Antibody variants against an Apilactobacillus helix-turn-helix regulator

An asparagine on a loop, just beyond a helix ending in an arginine and two leucines, is the landmark of this binding site. The target is a helix-turn-helix transcriptional regulator from Apilactobacillus, and the binder is an antibody Fv. None of these antibodies has been made or tested; structures and binding effects alike are computed.

Target sequence: MTILKILFTLQAARINLGYTQKDVSRLLNVNVNTIVNWEKDSSNLTFKRIKQFSSIYHIPKDMIFFGNKNEFIRNYRKNENKLIKT

Starting antibody: VH: QVQLQQSGPRLVRPSQTLSLTCAISGDSVSNGNSYWSWIRQSPSRGLEWLGRTQLGDYIFNDYAVSVKSRITVNPDTSRNQFTLQLNSVTPEDTALYYCARENDNDEDSWPLHFDYWGQGTLVTVSS VL: QSALTQPASVSGSPGQSITISCTGTSSDIGRYDFVNWYQQHPDKAPKVLLYEVSKRASGVSSRFSGSKSGNTASLTISGLQAEDQADYHCSSVNPREGHVFGGGTKLTVL

Predicted structure:
Amino acid sequence: MTILKILFTLQAARINLGYTQKDVSRLLNVNVNTIVNWEKDSSNLTFKRIKQFSSIYHIPKDMIFFGNKNEFIRNYRKNENKLIKT
Amino acid sequence: QVQLQQSGPRLVRPSQTLSLTCAISGDSVSNGNSYWSWIRQSPSRGLEWLGRTQLGDYIFNDYAVSVKSRITVNPDTSRNQFTLQLNSVTPEDTALYYCARENDNDEDSWPLHFDYWGQGTLVTVSS
Amino acid sequence: QSALTQPASVSGSPGQSITISCTGTSSDIGRYDFVNWYQQHPDKAPKVLLYEVSKRASGVSSRFSGSKSGNTASLTISGLQAEDQADYHCSSVNPREGHVFGGGTKLTVL
Repeated sequence: MTILKILFTLQAARINLGYTQKDVSRLLNVNVNTIVNWEKDSSNLTFKRIKQFSSIYHIPKDMIFFGNKNEFIRNYRKNENKLIKT
Repeated sequence: QVQLQQSGPRLVRPSQTLSLTCAISGDSVSNGNSYWSWIRQSPSRGLEWLGRTQLGDYIFNDYAVSVKSRITVNPDTSRNQFTLQLNSVTPEDTALYYCARENDNDEDSWPLHFDYWGQGTLVTVSS
Repeated sequence: QSALTQPASVSGSPGQSITISCTGTSSDIGRYDFVNWYQQHPDKAPKVLLYEVSKRASGVSSRFSGSKSGNTASLTISGLQAEDQADYHCSSVNPREGHVFGGGTKLTVL
């Protein structure tokens, strides 16, 4: 049996802490629109930004998904039956 | 070397608009990695951040809750400066006003601190 | 009312070490490492000494050090010198308020 590793999307991590996108824009010192776009697709984040998200969310960087959110959701749904059958 | 040079009137009547200008040299007001803030200092409240502007593809402004109904901060790319307008002033707005920069170019950190400050402008609000 | 609490004044003799405290909440100092310290001499603008709790700004003496524990940050000045006599301000970032400052501490060197 294979156990899937569940990662936090940037959006899920933010919402879990009760932060708005504006709150995160203040912590990272970027435009709120940049946060919106990074939550849609974080595949091109610099190592600096990856470290920053890990720091403010208190989540190790290898537990955060960095990529296209729609691809994450699609892959999660594709693997849902594996998780249920165990 | 970055320098911030302030200008503007030192006396403002109550109910009027306080207007200050901060001219930038050694950086650009349109540098997307720089944030341009106004901070004031009074004996009763100490240092108080008022708001900031950042100019990337669009102007993005962020204001302190205490003044957000009265404040406007505007970048001016043609003169490489930014301005403060604070409407409907009262004697409680009497303070030493500073402009300041935050810069986010450091590869190993993301500084949320003011690395360069203007010289300060003491503004008195009285009749 | 400043968002962060500092002692109003601190004094020390040349050569001694002193510590200035800065107390906030879990929403600013406790949760994040965004504490900054500024030095302000009379009639001068503030100048950053430390940022991200303990990182020294360029040209700042290693006599200045910073730390935090829980909701309290500390600035320590070792080998106190006459030119250290100034006001000292802490700051942090609260996501709901933006930049927040302490009330300031006047350091007197006796």

Numbering runs sequentially along each chain, with no antibody scheme applied. The asparagine is target Asn29, and all three heavy-chain CDR loops meet it. Each mutant is compared with the reference, the best design so far, beginning with the starting antibody.

Heavy-chain p.Tyr35Phe, in CDR-H1, raises predicted binding. The tyrosine rests against target Asn29 and hydrogen bonds to its backbone. Phenylalanine gives up that bond but lies against both Asn29 and Val30. A buried hydroxyl must repay the cost of leaving water, and this one may not. The mutant becomes the reference.

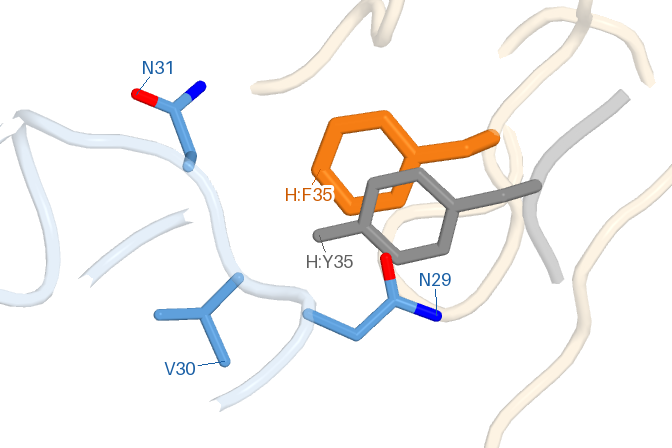
Heavy-chain p.Tyr35Phe, with the old side chain in gray, the new one in orange, and target Asn29, Val30 and Asn31 in blue. Here and below, any dashes link polar atoms that lie close in one sampled model; the text follows the consensus of the predictions, so the two can differ.

Light-chain p.Gly98Arg, applied to CDR-L3, is predicted to yield a looser binder. Glycine only grazes target Arg26, whereas arginine lies against it and hydrogen bonds to its backbone and to target Asn29. However, two positive charges now sit close together, and heavy-chain Phe35 loses touch with target Val30. Repulsion or crowding may outweigh the new bonds. Glycine stays.

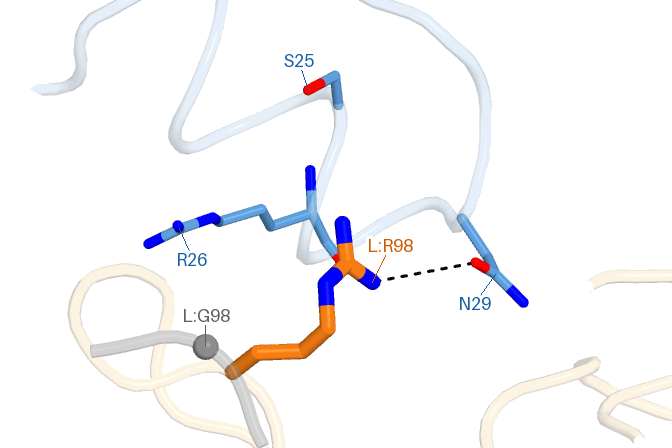
Light-chain p.Gly98Arg beside target Ser25, Arg26 and Asn29.

Carrying heavy-chain p.Trp110Pro in CDR-H3, the antibody is expected to attach less firmly. Tryptophan covers target Leu28, Gln52, Ser55 and Ile56 and hydrogen bonds to the backbone of Leu27. Proline makes no lasting contact. Heavy-chain Glu102 settles against target Asn29, but heavy-chain Pro111 loses its backbone bond to that residue. In this version of the loop, little seems to compensate for the missing ring, and the reference stands.

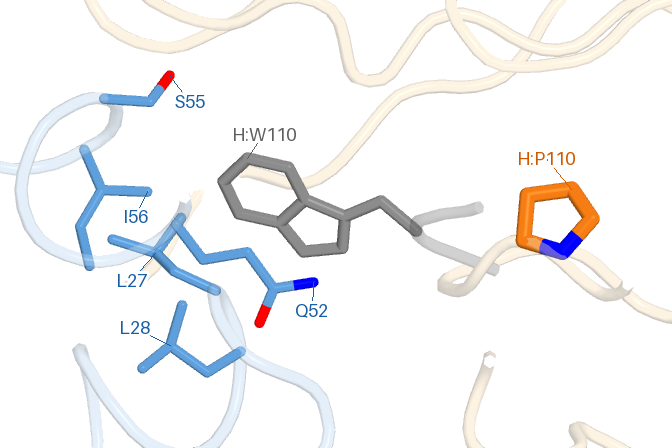
Heavy-chain p.Trp110Pro with target Leu27, Leu28, Gln52, Ser55 and Ile56.

Introduced into CDR-L3, light-chain p.Pro95Leu severely compromises predicted affinity. Both residues touch target Asp23 and Leu27 and make a backbone hydrogen bond to Arg26, and leucine also reaches Tyr19, so the contacts do not explain the loss. Proline restricts its own backbone and may hold the loop in a useful shape. It is retained.

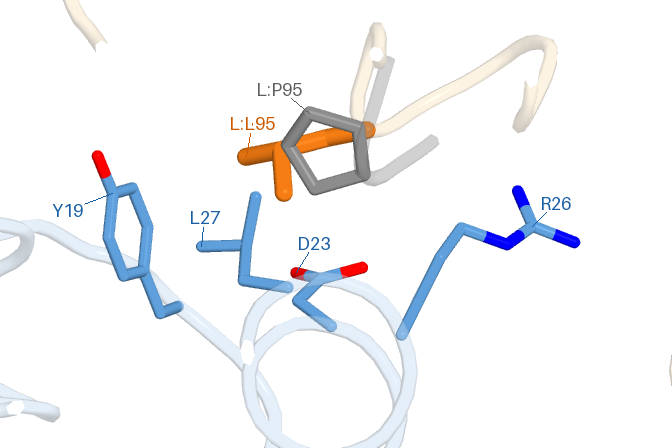
Light-chain p.Pro95Leu among target Tyr19, Asp23, Arg26 and Leu27.

In CDR-H3, heavy-chain p.Pro111Gly raises computed binding. The backbone hydrogen bond to target Asn29 persists, while neighboring heavy-chain Trp110 trades its bond to the backbone of target Leu27 for packing against that residue. Glycine permits backbone angles that proline forbids, which may let this loop settle more comfortably. The substitution joins Phe35 in the reference.

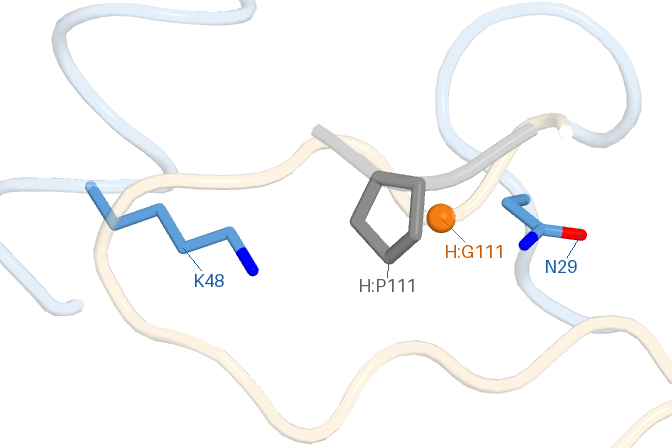
Heavy-chain p.Pro111Gly with target Asn29 and Lys48.

Heavy-chain p.Glu102Thr, applied to the same loop, yields a tighter binder in the model. The glutamate, hydrogen bonded to target Asn29 in the starting antibody, hardly reaches it in the current reference. Threonine makes a hydrogen bond to it. A short, neutral side chain plausibly serves this amide without the cost of burying a charge. This substitution is also carried forward.

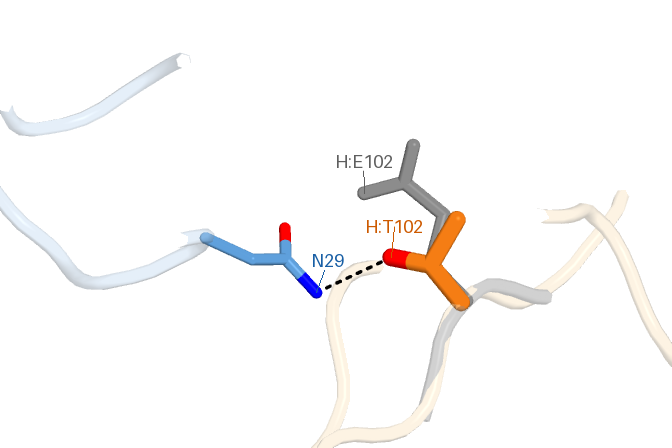
Heavy-chain p.Glu102Thr next to target Asn29.

With heavy-chain p.Trp110Pro made in this updated reference, the antibody is predicted to attach about as firmly as without it. Packing against target Leu28, Gln52, Ser55 and Ile56 again disappears, but now the proline backbone hydrogen bonds to Asn29. Heavy-chain Arg52 also meets target Arg26, and light-chain Arg31 bonds to target Tyr19 and His58. Perhaps having glycine next door in place of proline lets the loop adapt: the cost of a substitution depends on its background. The reference keeps tryptophan.

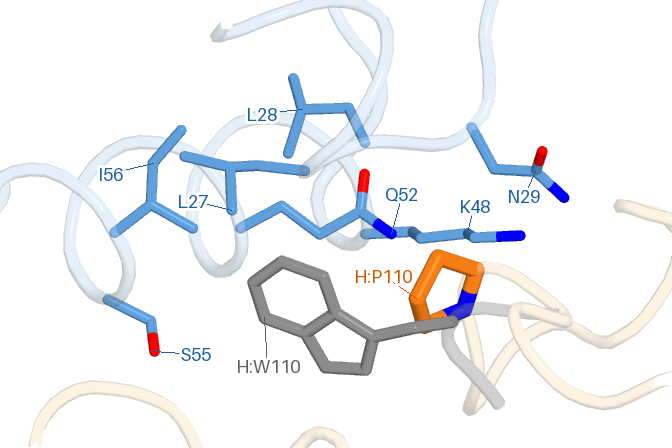
Heavy-chain p.Trp110Pro with target Leu27, Leu28, Asn29, Lys48, Gln52, Ser55 and Ile56.

Introduced into CDR-L3, light-chain p.Gly98Gln gives a far poorer predicted affinity. Where glycine brushes target Arg26, glutamine finds no stable partner. The antibody shifts on the target, losing the backbone hydrogen bonds from heavy-chain Tyr63 to target Arg26 and from heavy-chain Asp106 to target Lys48. Since neutral glutamine and charged arginine both do harm, size or backbone geometry is a likelier common cause than charge. Glycine remains.

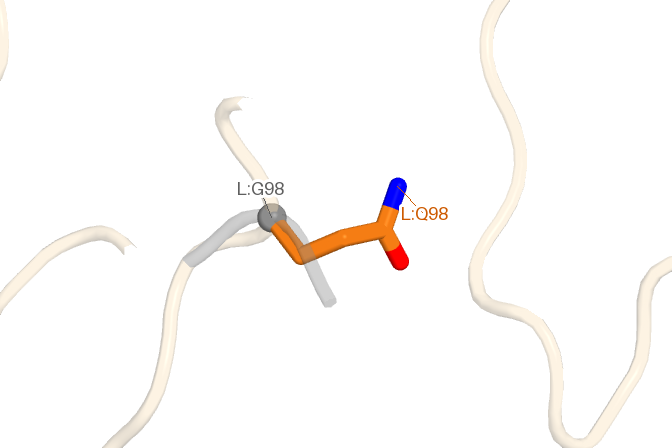
Light-chain p.Gly98Gln, with the old antibody laid onto the new pose and no target residue near enough to draw.

One position earlier, light-chain p.Glu97Lys keeps predicted binding roughly steady. Either side chain only skims target Arg26, although light-chain Arg31 gains a hydrogen bond to target Tyr19 in the mutant. Tolerance of a charge reversal suggests a peripheral position. The reference is unchanged.

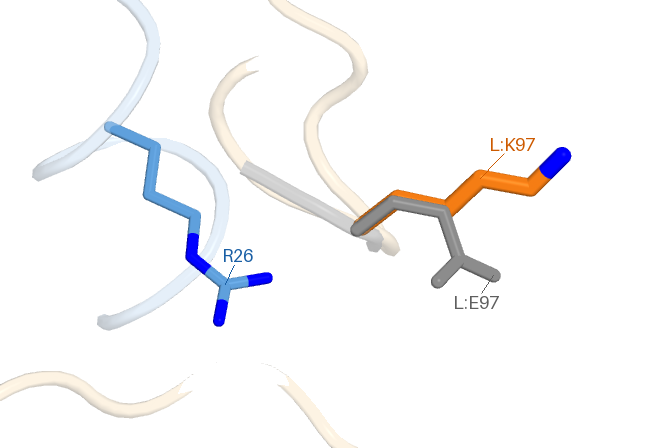
Light-chain p.Glu97Lys near target Arg26.

Heavy-chain p.Gly111Leu, applied to CDR-H3, is expected to yield a looser binder. The backbone bond to target Asn29 survives, heavy-chain Arg52 and Asp62 press against target Arg26, and heavy-chain Trp110 regains its bond to the backbone of target Leu27. These gains do not account for the result. Glycine outperforms both proline and leucine, so flexibility or smallness probably matters, and it is kept.

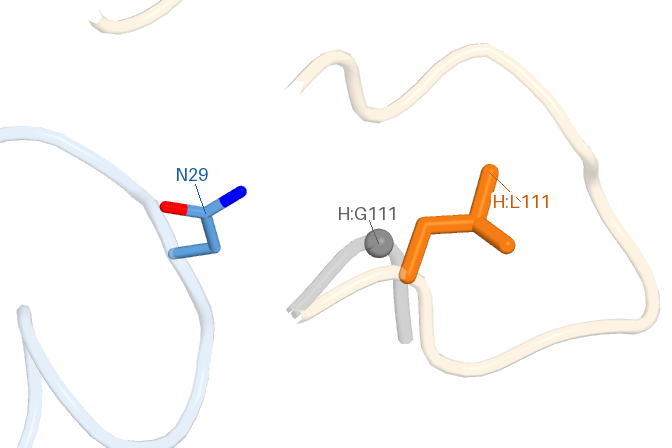
Heavy-chain p.Gly111Leu beside target Asn29.

Carrying heavy-chain p.Asp104Gln in CDR-H3, the antibody is modelled to attach with about equal firmness. Aspartate forms salt bridges with target Lys48 and Arg49. Glutamine instead hydrogen bonds to target Arg49 and the backbones of Leu28 and Asn29, and leans on Asn29. One polar network appears to substitute for another. Aspartate stays in the reference.

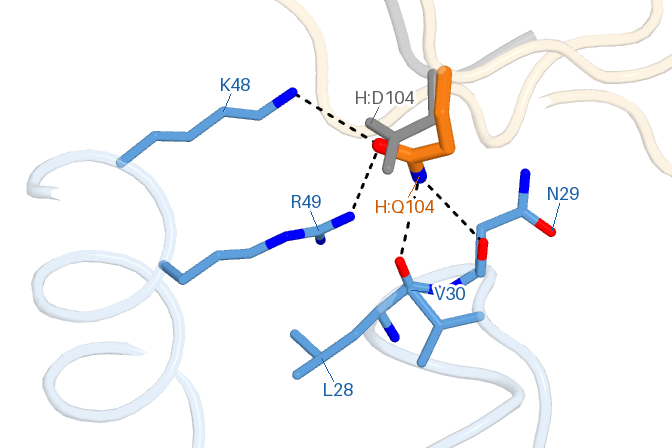
Heavy-chain p.Asp104Gln with target Leu28, Asn29, Val30, Lys48 and Arg49.

Introduced into CDR-H3, heavy-chain p.Leu112Thr compromises computed affinity. Leucine sits against target Asn29, while the shorter, more polar threonine makes only glancing contact with Arg26, Leu27 and Asn29. Light-chain Tyr32 gains contact with target Ile56, apparently too little to offset the lost packing. Leucine is retained.

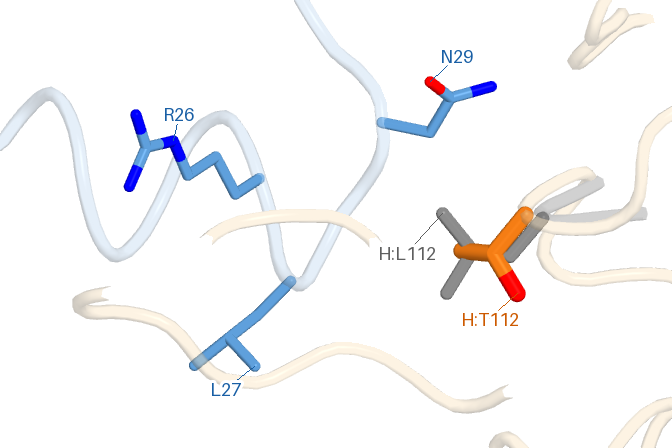
Heavy-chain p.Leu112Thr near target Arg26, Leu27 and Asn29.

In CDR-H2, heavy-chain p.Arg52Ser leaves predicted binding about level. Arginine hydrogen bonds to target Asn29, whereas serine has no persistent contact, and the backbone bond from heavy-chain Tyr63 to target Arg26 also goes. These bonds may contribute little once the cost of immobilizing a long, charged side chain is paid. The reference stands.

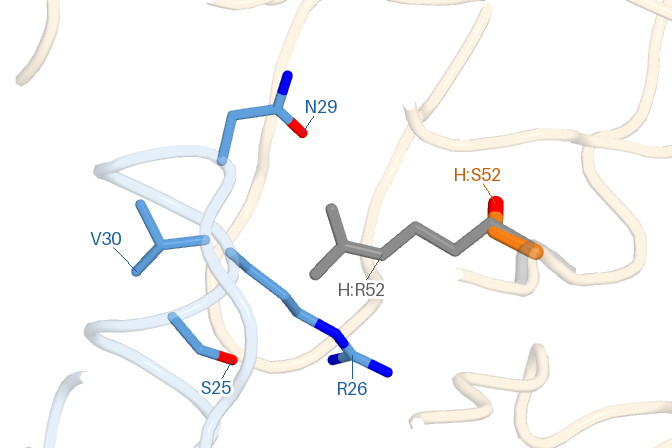
Heavy-chain p.Arg52Ser with target Ser25, Arg26, Asn29 and Val30.

Light-chain p.Tyr32Trp, applied to CDR-L1, yields a binder predicted to be roughly equivalent to the reference. Tyrosine hydrogen bonds to target Tyr19 and touches Leu27; tryptophan lacks the bond but spreads over Tyr19, Leu27 and Ile56. Heavy-chain Arg52 and Asp62 gain packing with target Arg26, while heavy-chain Gln54 loses a hydrogen bond to target Asn31. Gains and losses seem to cancel, and tyrosine stays.

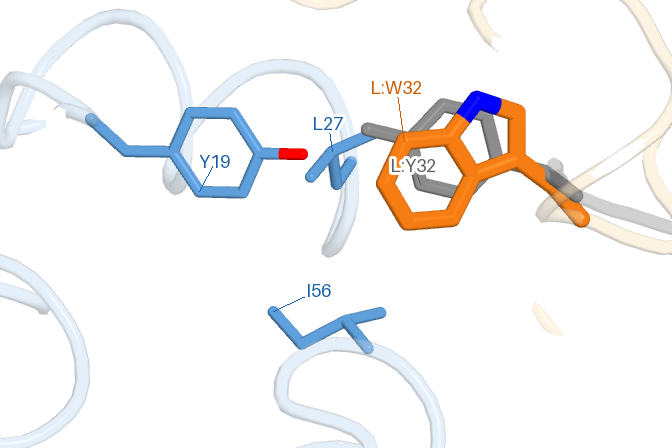
Light-chain p.Tyr32Trp with target Tyr19, Leu27 and Ile56.

Carrying light-chain p.Arg96Lys in CDR-L3, the antibody is expected to hold on with much the same firmness. Lysine preserves the salt bridge to target Asp23, the hydrogen bond to the backbone of Gly18, and the bond from its own backbone to Arg26. It adds packing against Asp23, as heavy-chain Arg52 does against target Arg26. Either positive side chain seems to serve, and the reference keeps arginine.

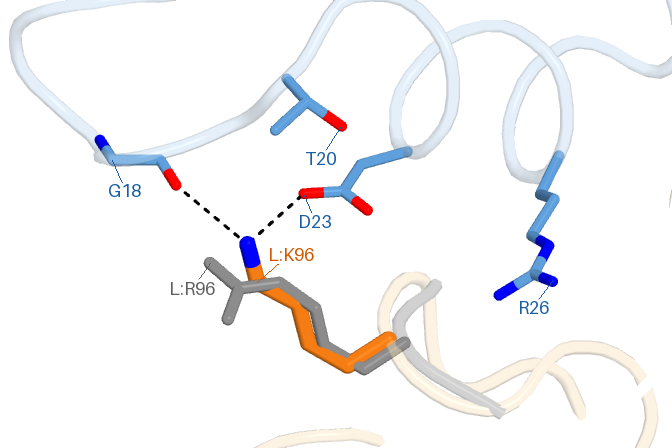
Light-chain p.Arg96Lys with target Gly18, Thr20, Asp23 and Arg26.

The best design of the series combines heavy-chain p.Tyr35Phe, p.Glu102Thr and p.Pro111Gly with the starting light chain. Its predicted binding is far better than that of the starting antibody, and its interface is modelled with confidence.

Final antibody: VH: QVQLQQSGPRLVRPSQTLSLTCAISGDSVSNGNSFWSWIRQSPSRGLEWLGRTQLGDYIFNDYAVSVKSRITVNPDTSRNQFTLQLNSVTPEDTALYYCARTNDNDEDSWGLHFDYWGQGTLVTVSS VL: QSALTQPASVSGSPGQSITISCTGTSSDIGRYDFVNWYQQHPDKAPKVLLYEVSKRASGVSSRFSGSKSGNTASLTISGLQAEDQADYHCSSVNPREGHVFGGGTKLTVL

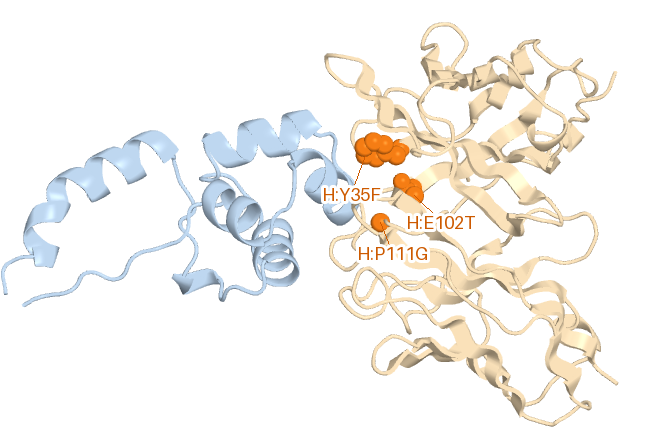
The whole final complex, with the target in pale blue, the antibody in pale orange, and side chains that differ from the start as orange spheres.

For this target, the predictions favor enclosing Asn29 with a plain aromatic ring at heavy-chain 35, a short, neutral hydrogen-bonding side chain at heavy-chain 102, glycine at heavy-chain 111 and leucine at heavy-chain 112. Along target Asp23, Arg26 and Leu27, they favor proline at light-chain 95 and glycine at light-chain 98, with either arginine or lysine at light-chain 96.

There is more latitude elsewhere. Tyrosine or tryptophan at light-chain 32 suits target Tyr19 and Leu27, aspartate or glutamine at heavy-chain 104 suits the area around target Arg49, and heavy-chain 52 and light-chain 97 tolerate the changes tried. Heavy-chain Trp110 covers the patch around target Leu28 and Ile56, though proline matches it once heavy-chain Thr102 and Gly111 are present. Above all, the predictions argue against leucine at light-chain 95 and long side chains at light-chain 98, and also against leucine or proline at heavy-chain 111 and threonine at heavy-chain 112, even when such changes bring new contacts.